The target is an ABM domain-containing protein from Actinomycetota, and the sequence used here may be just one domain of it.

Target sequence: MPEPREPAFVVSSEVHVEVDGADGLEGAFRDRLGAVDGWPGFRHLEVWRDVTRPGQYLMVSWWDAREDWVAYMRSDAHGRSHARMPDDPAPRAAGVRRWELVAE

Its binding site spans strand residues such as Val15, Leu45 and Met59, helical residues such as Leu25, Phe29 and Tyr72, and loop residues such as Glu18 and Arg92. The binder is a nanobody whose three variable loops are called CDR1, CDR2 and CDR3. Residues are numbered sequentially along each chain, not by an antibody scheme.

Starting design: QVQLVESGGGLVQAGGSLRLSCAASGSISLILRMGWYRQAPGKQRELVAAISLGGKLRYADSVKGRFTISRDNAKNTVYLQMNSLKPGDTAVYYCNLEAIVFLAAYEYWGQGTQVTVSS

Co-folded model of the target and the binder:
Amino acid sequence: MPEPREPAFVVSSEVHVEVDGADGLEGAFRDRLGAVDGWPGFRHLEVWRDVTRPGQYLMVSWWDAREDWVAYMRSDAHGRSHARMPDDPAPRAAGVRRWELVAE
Amino acid sequence: QVQLVESGGGLVQAGGSLRLSCAASGSISLILRMGWYRQAPGKQRELVAAISLGGKLRYADSVKGRFTISRDNAKNTVYLQMNSLKPGDTAVYYCNLEAIVFLAAYEYWGQGTQVTVSS
Repeated sequence: MPEPREPAFVVSSEVHVEVDGADGLEGAFRDRLGAVDGWPGFRHLEVWRDVTRPGQYLMVSWWDAREDWVAYMRSDAHGRSHARMPDDPAPRAAGVRRWELVAE
Repeated sequence: QVQLVESGGGLVQAGGSLRLSCAASGSISLILRMGWYRQAPGKQRELVAAISLGGKLRYADSVKGRFTISRDNAKNTVYLQMNSLKPGDTAVYYCNLEAIVFLAAYEYWGQGTQVTVSS
């Protein structure tokens, strides 16, 4: 009998692009989705297009645990910004949400 | 990590020209937009020019016909050619980048470069 798998920790983030750049964005994602494989605790990534809001996308990633995603967010490979507007707060990913499974 | 390096500002007489450049470096997955904003003392920051992933150009009405944005994708560098400069163009000019880094989109800013146009 297979052992039960732990529910994934899920993160979503929003991306907006000018509509004239949408084909380029989608092509780059198809070329790159495999490049995130191998991060500790990373399971997979999907990119979804909003059917009613042109240029709006949702990136959804599945992780073994919240701690794995937190470690990724802190890693140098994540590419944190050091260049900021002098009077602005730290840059942040737009529309980032975190999810736990409650039903299947 | 992502860094933006700006250059090309300075003091110039009205009617003169300047060329700003901004090079982006670091672990960038995809550049969605690069551009320039400016802020004069006592004013809100305003968009000057931007170039999108698809190549669409945007300009503030006050600079159309005088400023030209361009990019070198191989160097992740954006340029702003500023011609027919006026004293009203005096401001700190900030490079702006929106990019995907791994799993999210982020916005980055340069430190700013001063452009001063004397009458």

All structures and outcomes here come from computational prediction of the interface, not from measurement. Each step mutates the parent, meaning the best design so far, and mutations always refer to the binder.

## Step 1: L53R, R58N, Y106D

This variant is predicted to bind more loosely than the parent. In the parent, CDR2 Leu53 rests on target Gly21 and Leu25, Arg58 pairs with target Glu18, and CDR3 Tyr106 lies against target His78, Arg92 and Ala93. The variant cannot be placed reliably, so its contacts offer no explanation.

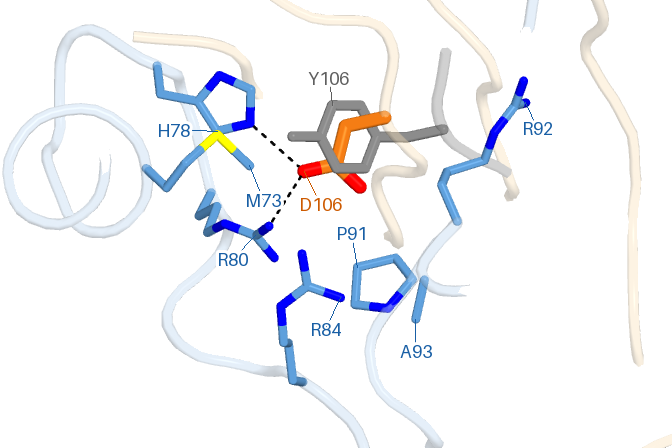
Y106D near target His78, Arg92 and Ala93, with the old side chain gray, the new one orange and target residues blue. In every panel, a dashed line is a polar contact in that particular model; the description keeps to bonds found in a majority of the models.

## Step 2: F102R

F102R is predicted to make a better binder and becomes the parent. In CDR3, Phe102 lies against target Trp39 and Tyr72. Arginine keeps Tyr72, adds Met73 and hydrogen bonds to Ser75. Its long stem and polar tip seem to suit this mixed surface, even though neighboring binder Leu103 loses some contacts.

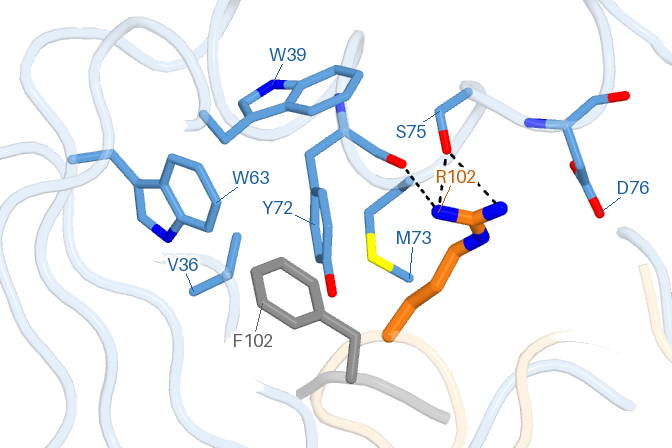
F102R with target Trp39, Tyr72, Met73 and Ser75.

## Step 3: G54L, G55A, Y106R

This variant is predicted to be a weaker binder than the parent. In CDR2, Leu54 only grazes the target, much as glycine does, and position 55 loses its backbone hydrogen bond to target Asp20. Arg106 gives up tyrosine's packing against target Arg92, perhaps through charge repulsion. Any of the three could be responsible.

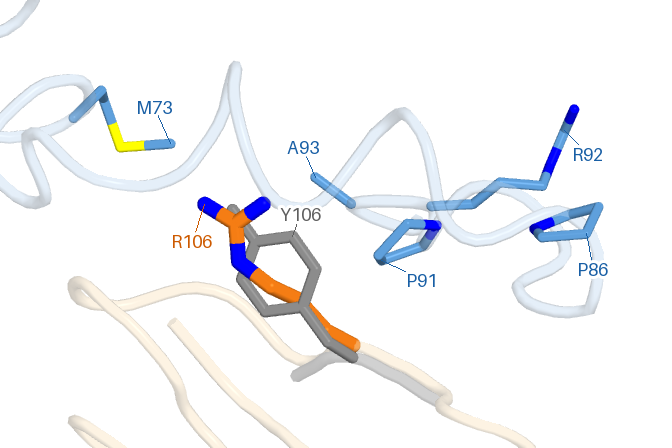
Y106R with target Met73, Pro91 and Arg92.

## Step 4: S29K, R102K, A105L

Together these mutations reduce predicted binding. Lys29 in CDR1 settles against target Leu33, Leu105 meets target Val15 and Ala94, and Lys102 keeps arginine's partners. CDR2, however, loses contacts with target Glu18, Asp20 and Gly21. Local gains may be paid for elsewhere in the interface.

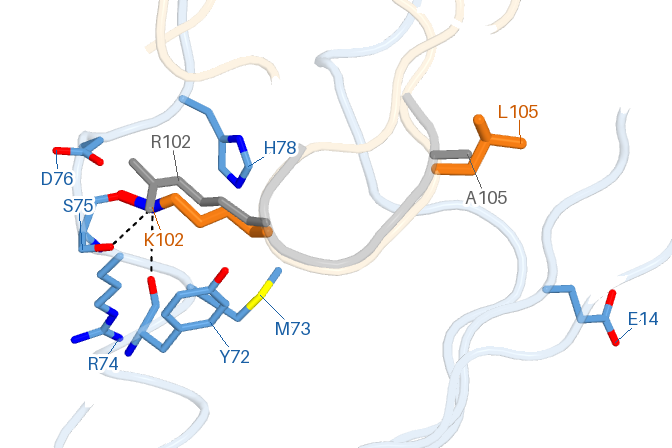
R102K and A105L with target Glu14, Tyr72, Met73 and Ser75.

## Step 5: G54Q, R58N, R102M

Binding is expected to fall far below the parent's. Gln54 gains packing around target Gly21, but Asn58 loses the salt bridge to target Glu18. Met102 trades the hydrogen bond to target Ser75 for nonpolar contacts with Val36 and Trp39, and the binder shifts. The lost polar anchors are plausible causes.

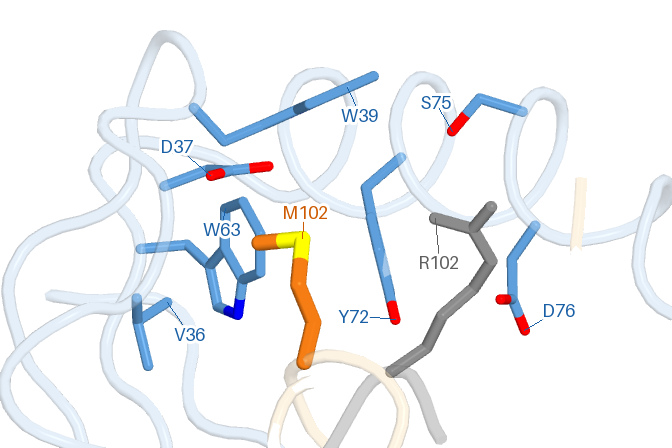
R102M with target Val36, Trp39, Tyr72 and Ser75.

## Step 6: L30I, E98Q

Predicted affinity increases, and both mutations are carried forward. In CDR1, Leu30 touches target Leu25 and Ala28, whereas Ile30 lies along Ala28, Phe29, Arg32 and Leu33. The branched side chain appears to fit this helix well. Position 98 in CDR3 makes no lasting contact either way, but removing its charge could also help near an acidic target.

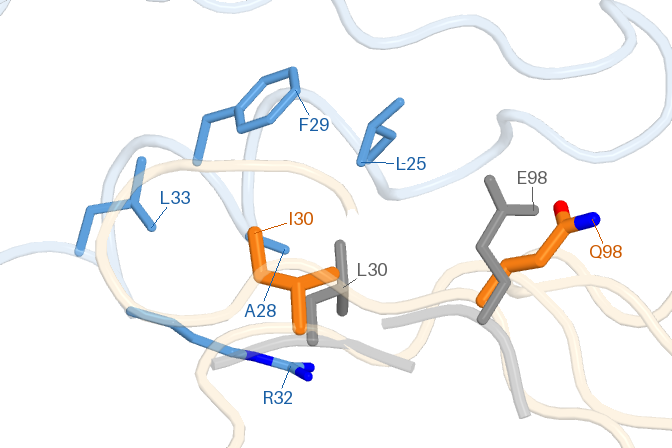
L30I and E98Q with target Leu25, Ala28, Phe29, Arg32 and Leu33.

## Step 7: I30V, L103T

The modelled binding of this variant is far looser than the parent's. Val30 keeps only target Ala28. The parent's Leu103 fills a pocket of target Leu33, Val36, Leu45, Met59 and Tyr72, but Thr103 makes just a backbone hydrogen bond to Tyr72, and the binder moves. Both replacements are probably too small to maintain the packing.

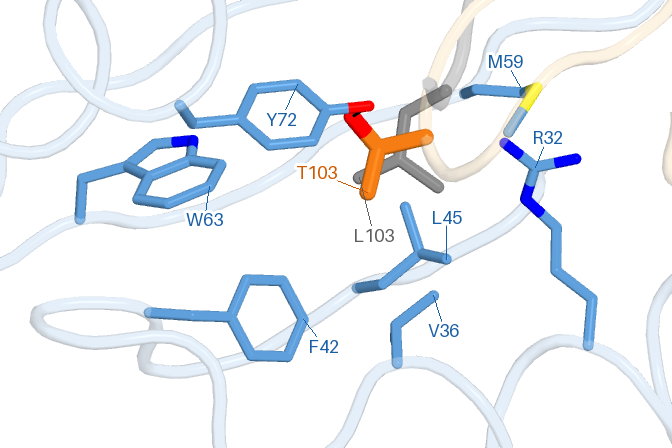
L103T with target Val36, Leu45, Met59 and Tyr72.

## Step 8: S52K, G54D

This pair is predicted to make a worse binder. Lys52 exchanges serine's contact with target Gly21 for salt bridges to Glu18 and Asp20. Asp54 loses glycine's backbone hydrogen bond to target Gly21 and brings negative charge to an acidic loop, which may cancel any benefit from the lysine.

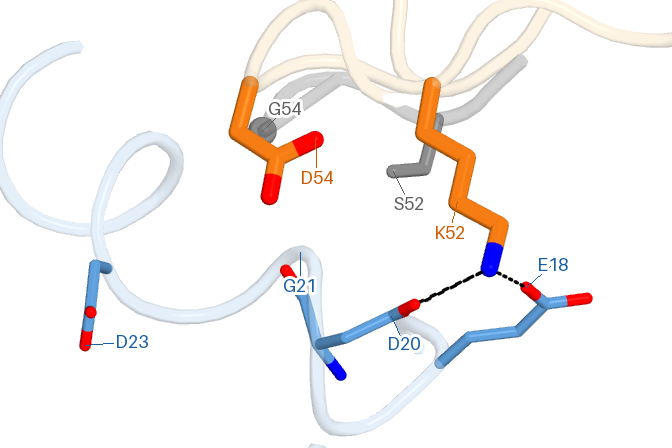
S52K and G54D with target Glu18, Asp20, Gly21 and Asp23.

## Step 9: I30G, L53F, R102L

This variant is predicted to be much weaker than the parent. It removes the side chain lying along the target's Ala28 to Leu33 helix, enlarges the one on target Leu25, and strips the polar tip beside target Met73. No dependable binding arrangement emerges, so these effects cannot be separated.

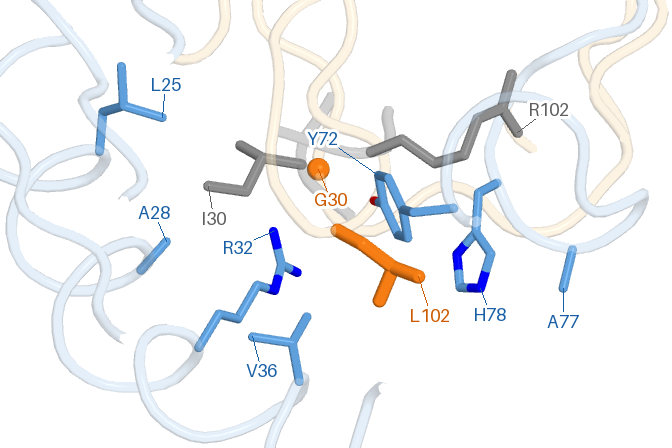
R102L and I30G with target Ala28, Arg32 and Tyr72.

## Step 10: S29D, R102V, L103Y

These mutations sharply reduce predicted binding. Asp29 gains a salt bridge to target Arg32, but Val102 loses arginine's hold on target Tyr72 and Met73. Tyr103 sits against target Trp39, Phe42, Trp63 and Tyr72, leaving most of leucine's partners as the binder shifts. Its ring may be too bulky for the original seat.

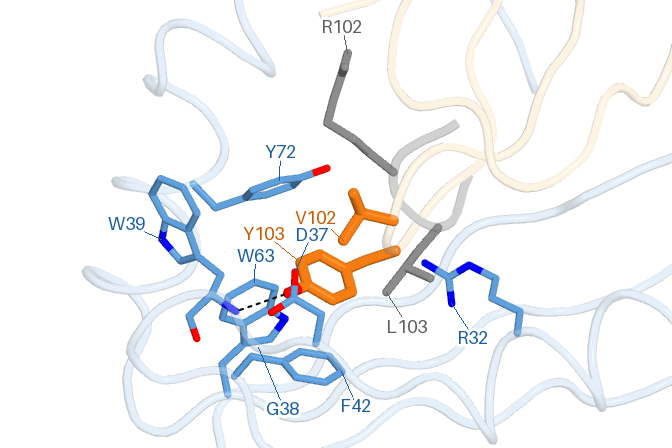
L103Y and R102V with target Trp39, Phe42, Trp63 and Tyr72.

## Step 11: L32I

Binding is expected to stay about level, and the parent is retained. Both leucine and isoleucine at this CDR1 position rest on target Val17, which seems to accept either hydrophobic shape.

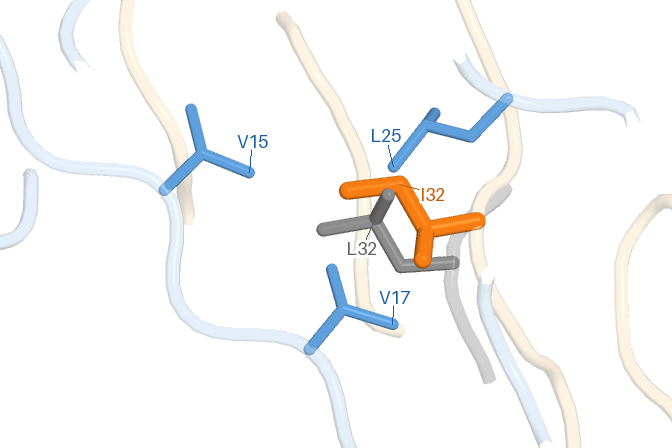
L32I with target Val15, Val17 and Leu25.

## Step 12: I30K, L103W

Predicted affinity drops steeply. Lysine puts a charge where Ile30 meets target Phe29, Arg32 and Leu33, and tryptophan is much larger than the leucine in the target's Leu45 and Met59 pocket. Repulsion and crowding are only guesses, since the model finds no trustworthy placement.

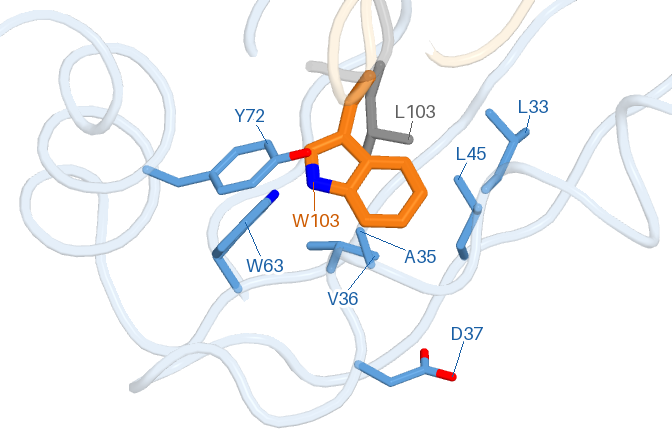
L103W laid onto the parent's pose, with target Leu33, Val36, Leu45 and Tyr72.

## Step 13: S29L, I30P, Y106F

This variant is expected to bind far more loosely than the parent. Leu29, like serine, only brushes target Arg32. Pro30 touches target Leu25 and Ala28 but loses Phe29, Arg32 and Leu33, and its rigid ring may reshape CDR1. Phe106 stays on target Pro91 and Arg92 while swapping Ala93 for Met73.

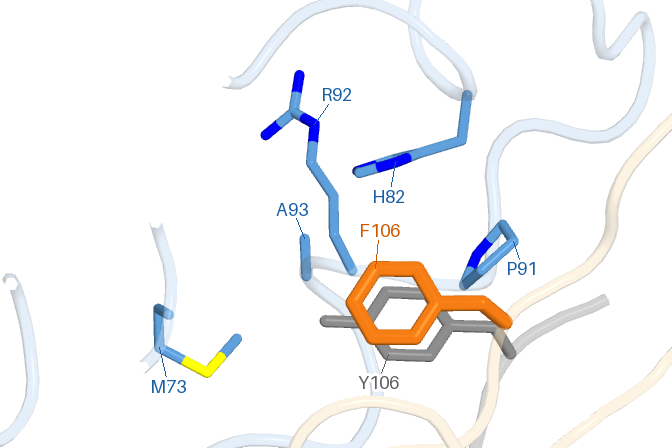
Y106F with target Met73, Pro91, Arg92 and Ala93.

## Step 14: Y106F

Alone, Y106F is predicted to make a worse binder. Phenylalanine keeps target Pro91, Arg92 and Ala93 and adds Met73, so the contacts do not explain why tyrosine is preferred. The loss is smaller than in step 13, suggesting that the CDR1 mutations there carry their own cost.

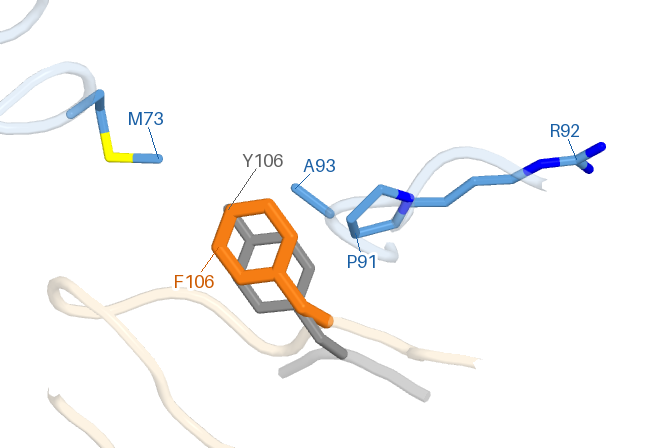
Y106F alone with target Met73, Pro91, Arg92 and Ala93.

## Step 15: L32I, S52W, A105D

This variant is predicted to be a stronger binder and becomes the parent. Ile32 adds target Leu25 to Val17, and Trp52 covers target Glu18 as well as Gly21. Where Ala105 only skims the target, Asp105 packs against Val15 and hydrogen bonds to the backbones of His16 and Ala94. Binder Gln98 also reaches the His16 backbone. L32I alone is about neutral, so the gain probably needs one or both of the other mutations.

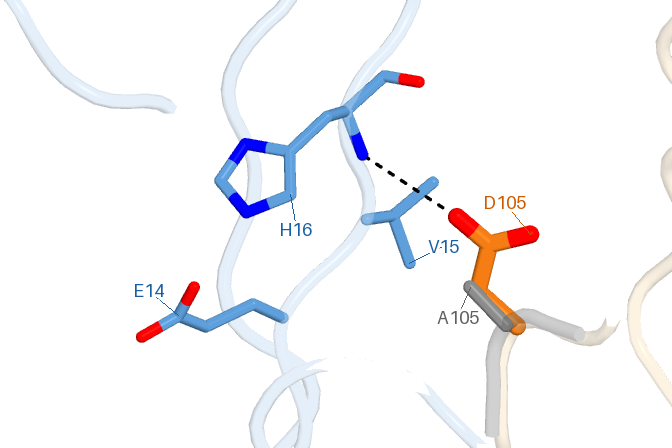
A105D with target Glu14, Val15 and His16.

## Step 16: L53D

L53D reduces predicted binding. Aspartate forms a salt bridge with target Arg32 but gives up leucine's contact with target Leu25. Binder Ile30 also loses Arg32, and binder Ile32 loses Leu25. The new charge pair apparently cannot repay the disturbed packing.

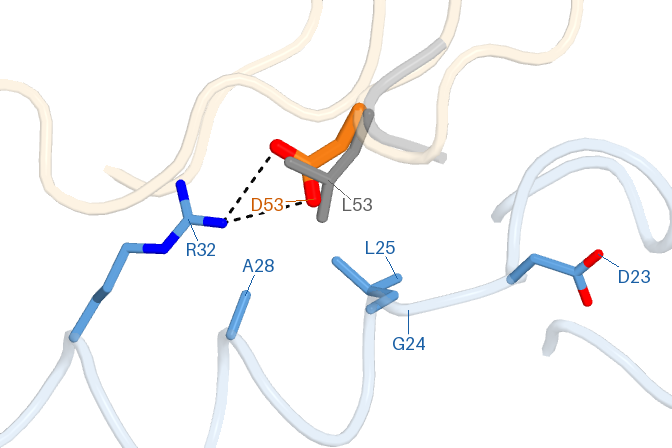
L53D with target Leu25, Ala28 and Arg32.

## Step 17: G54Q, R58K, D105N

Binding is expected to stay about level, so the parent stands. Gln54 replaces a backbone hydrogen bond to target Asp23 with packing on Asp23 and Gly24. Lys58 preserves the salt bridge to target Glu18. Asn105 keeps target Val15 but loses aspartate's hydrogen bonds, which are either dispensable or compensated here.

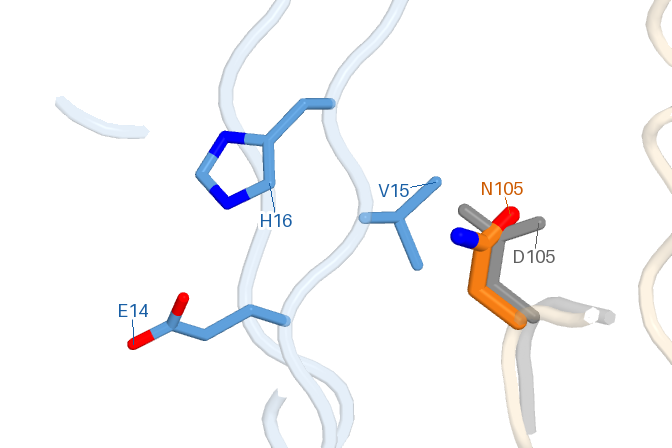
D105N with target Glu14, Val15 and His16.

## Step 18: L103Q

Predicted affinity falls sharply. Glutamine keeps the backbone hydrogen bond to target Ser13 and still touches Leu45 and Met59, but loses Leu33, Val36 and Tyr72. A polar amide probably suits this greasy pocket poorly, and this time no other mutation shares the blame.

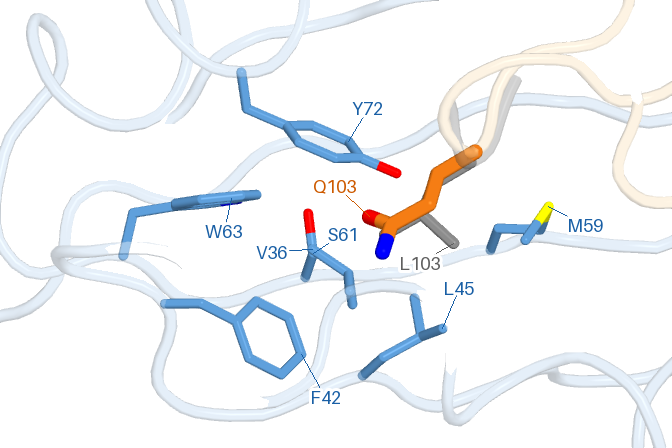
L103Q with target Val36, Leu45, Met59 and Tyr72.

## What the target wants

The best design comes from step 15 and carries L30I, L32I, S52W, E98Q, F102R and A105D. It is predicted to bind far better than the starting design, through a confidently modelled interface.

Final design: QVQLVESGGGLVQAGGSLRLSCAASGSISIIIRMGWYRQAPGKQRELVAAIWLGGKLRYADSVKGRFTISRDNAKNTVYLQMNSLKPGDTAVYYCNLQAIVRLADYEYWGQGTQVTVSS

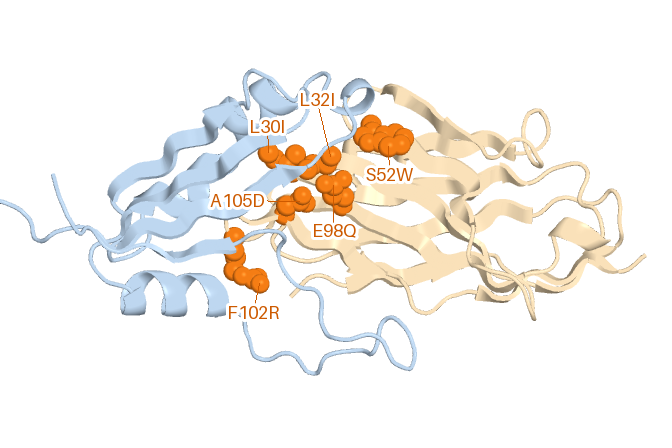
The final complex, with the target pale blue, the binder pale orange and side chains that differ from the start as orange spheres.

In CDR3, the predictions favor leucine at 103, filling the pocket of target Leu33, Val36, Leu45, Met59 and Tyr72. Every variant with a smaller, larger or more polar residue there fares far worse, though only glutamine is tested alone. They favor arginine at 102, packing on target Tyr72 and Met73 and, in the final design, pairing with Asp76. Position 106 does best with tyrosine against target Pro91, Arg92 and Ala93, and position 105 accommodates aspartate or asparagine beside target Val15.

In CDR1 and CDR2, the predictions favor medium-sized hydrophobic side chains: isoleucine at 30 along the target's Ala28 to Leu33 helix, isoleucine or leucine at 32 on target Val17, and leucine at 53 on target Leu25. The best design also lays Trp52 over target Glu18 and Gly21, and meets the acidic Glu18 and Asp20 with binder Lys56 and Arg58, where lysine appears to serve at 58 too.

The changes to avoid are those that shrink, crowd or polarize the hydrophobic anchors, remove the polar tip at 102, or give up packing to gain a salt bridge.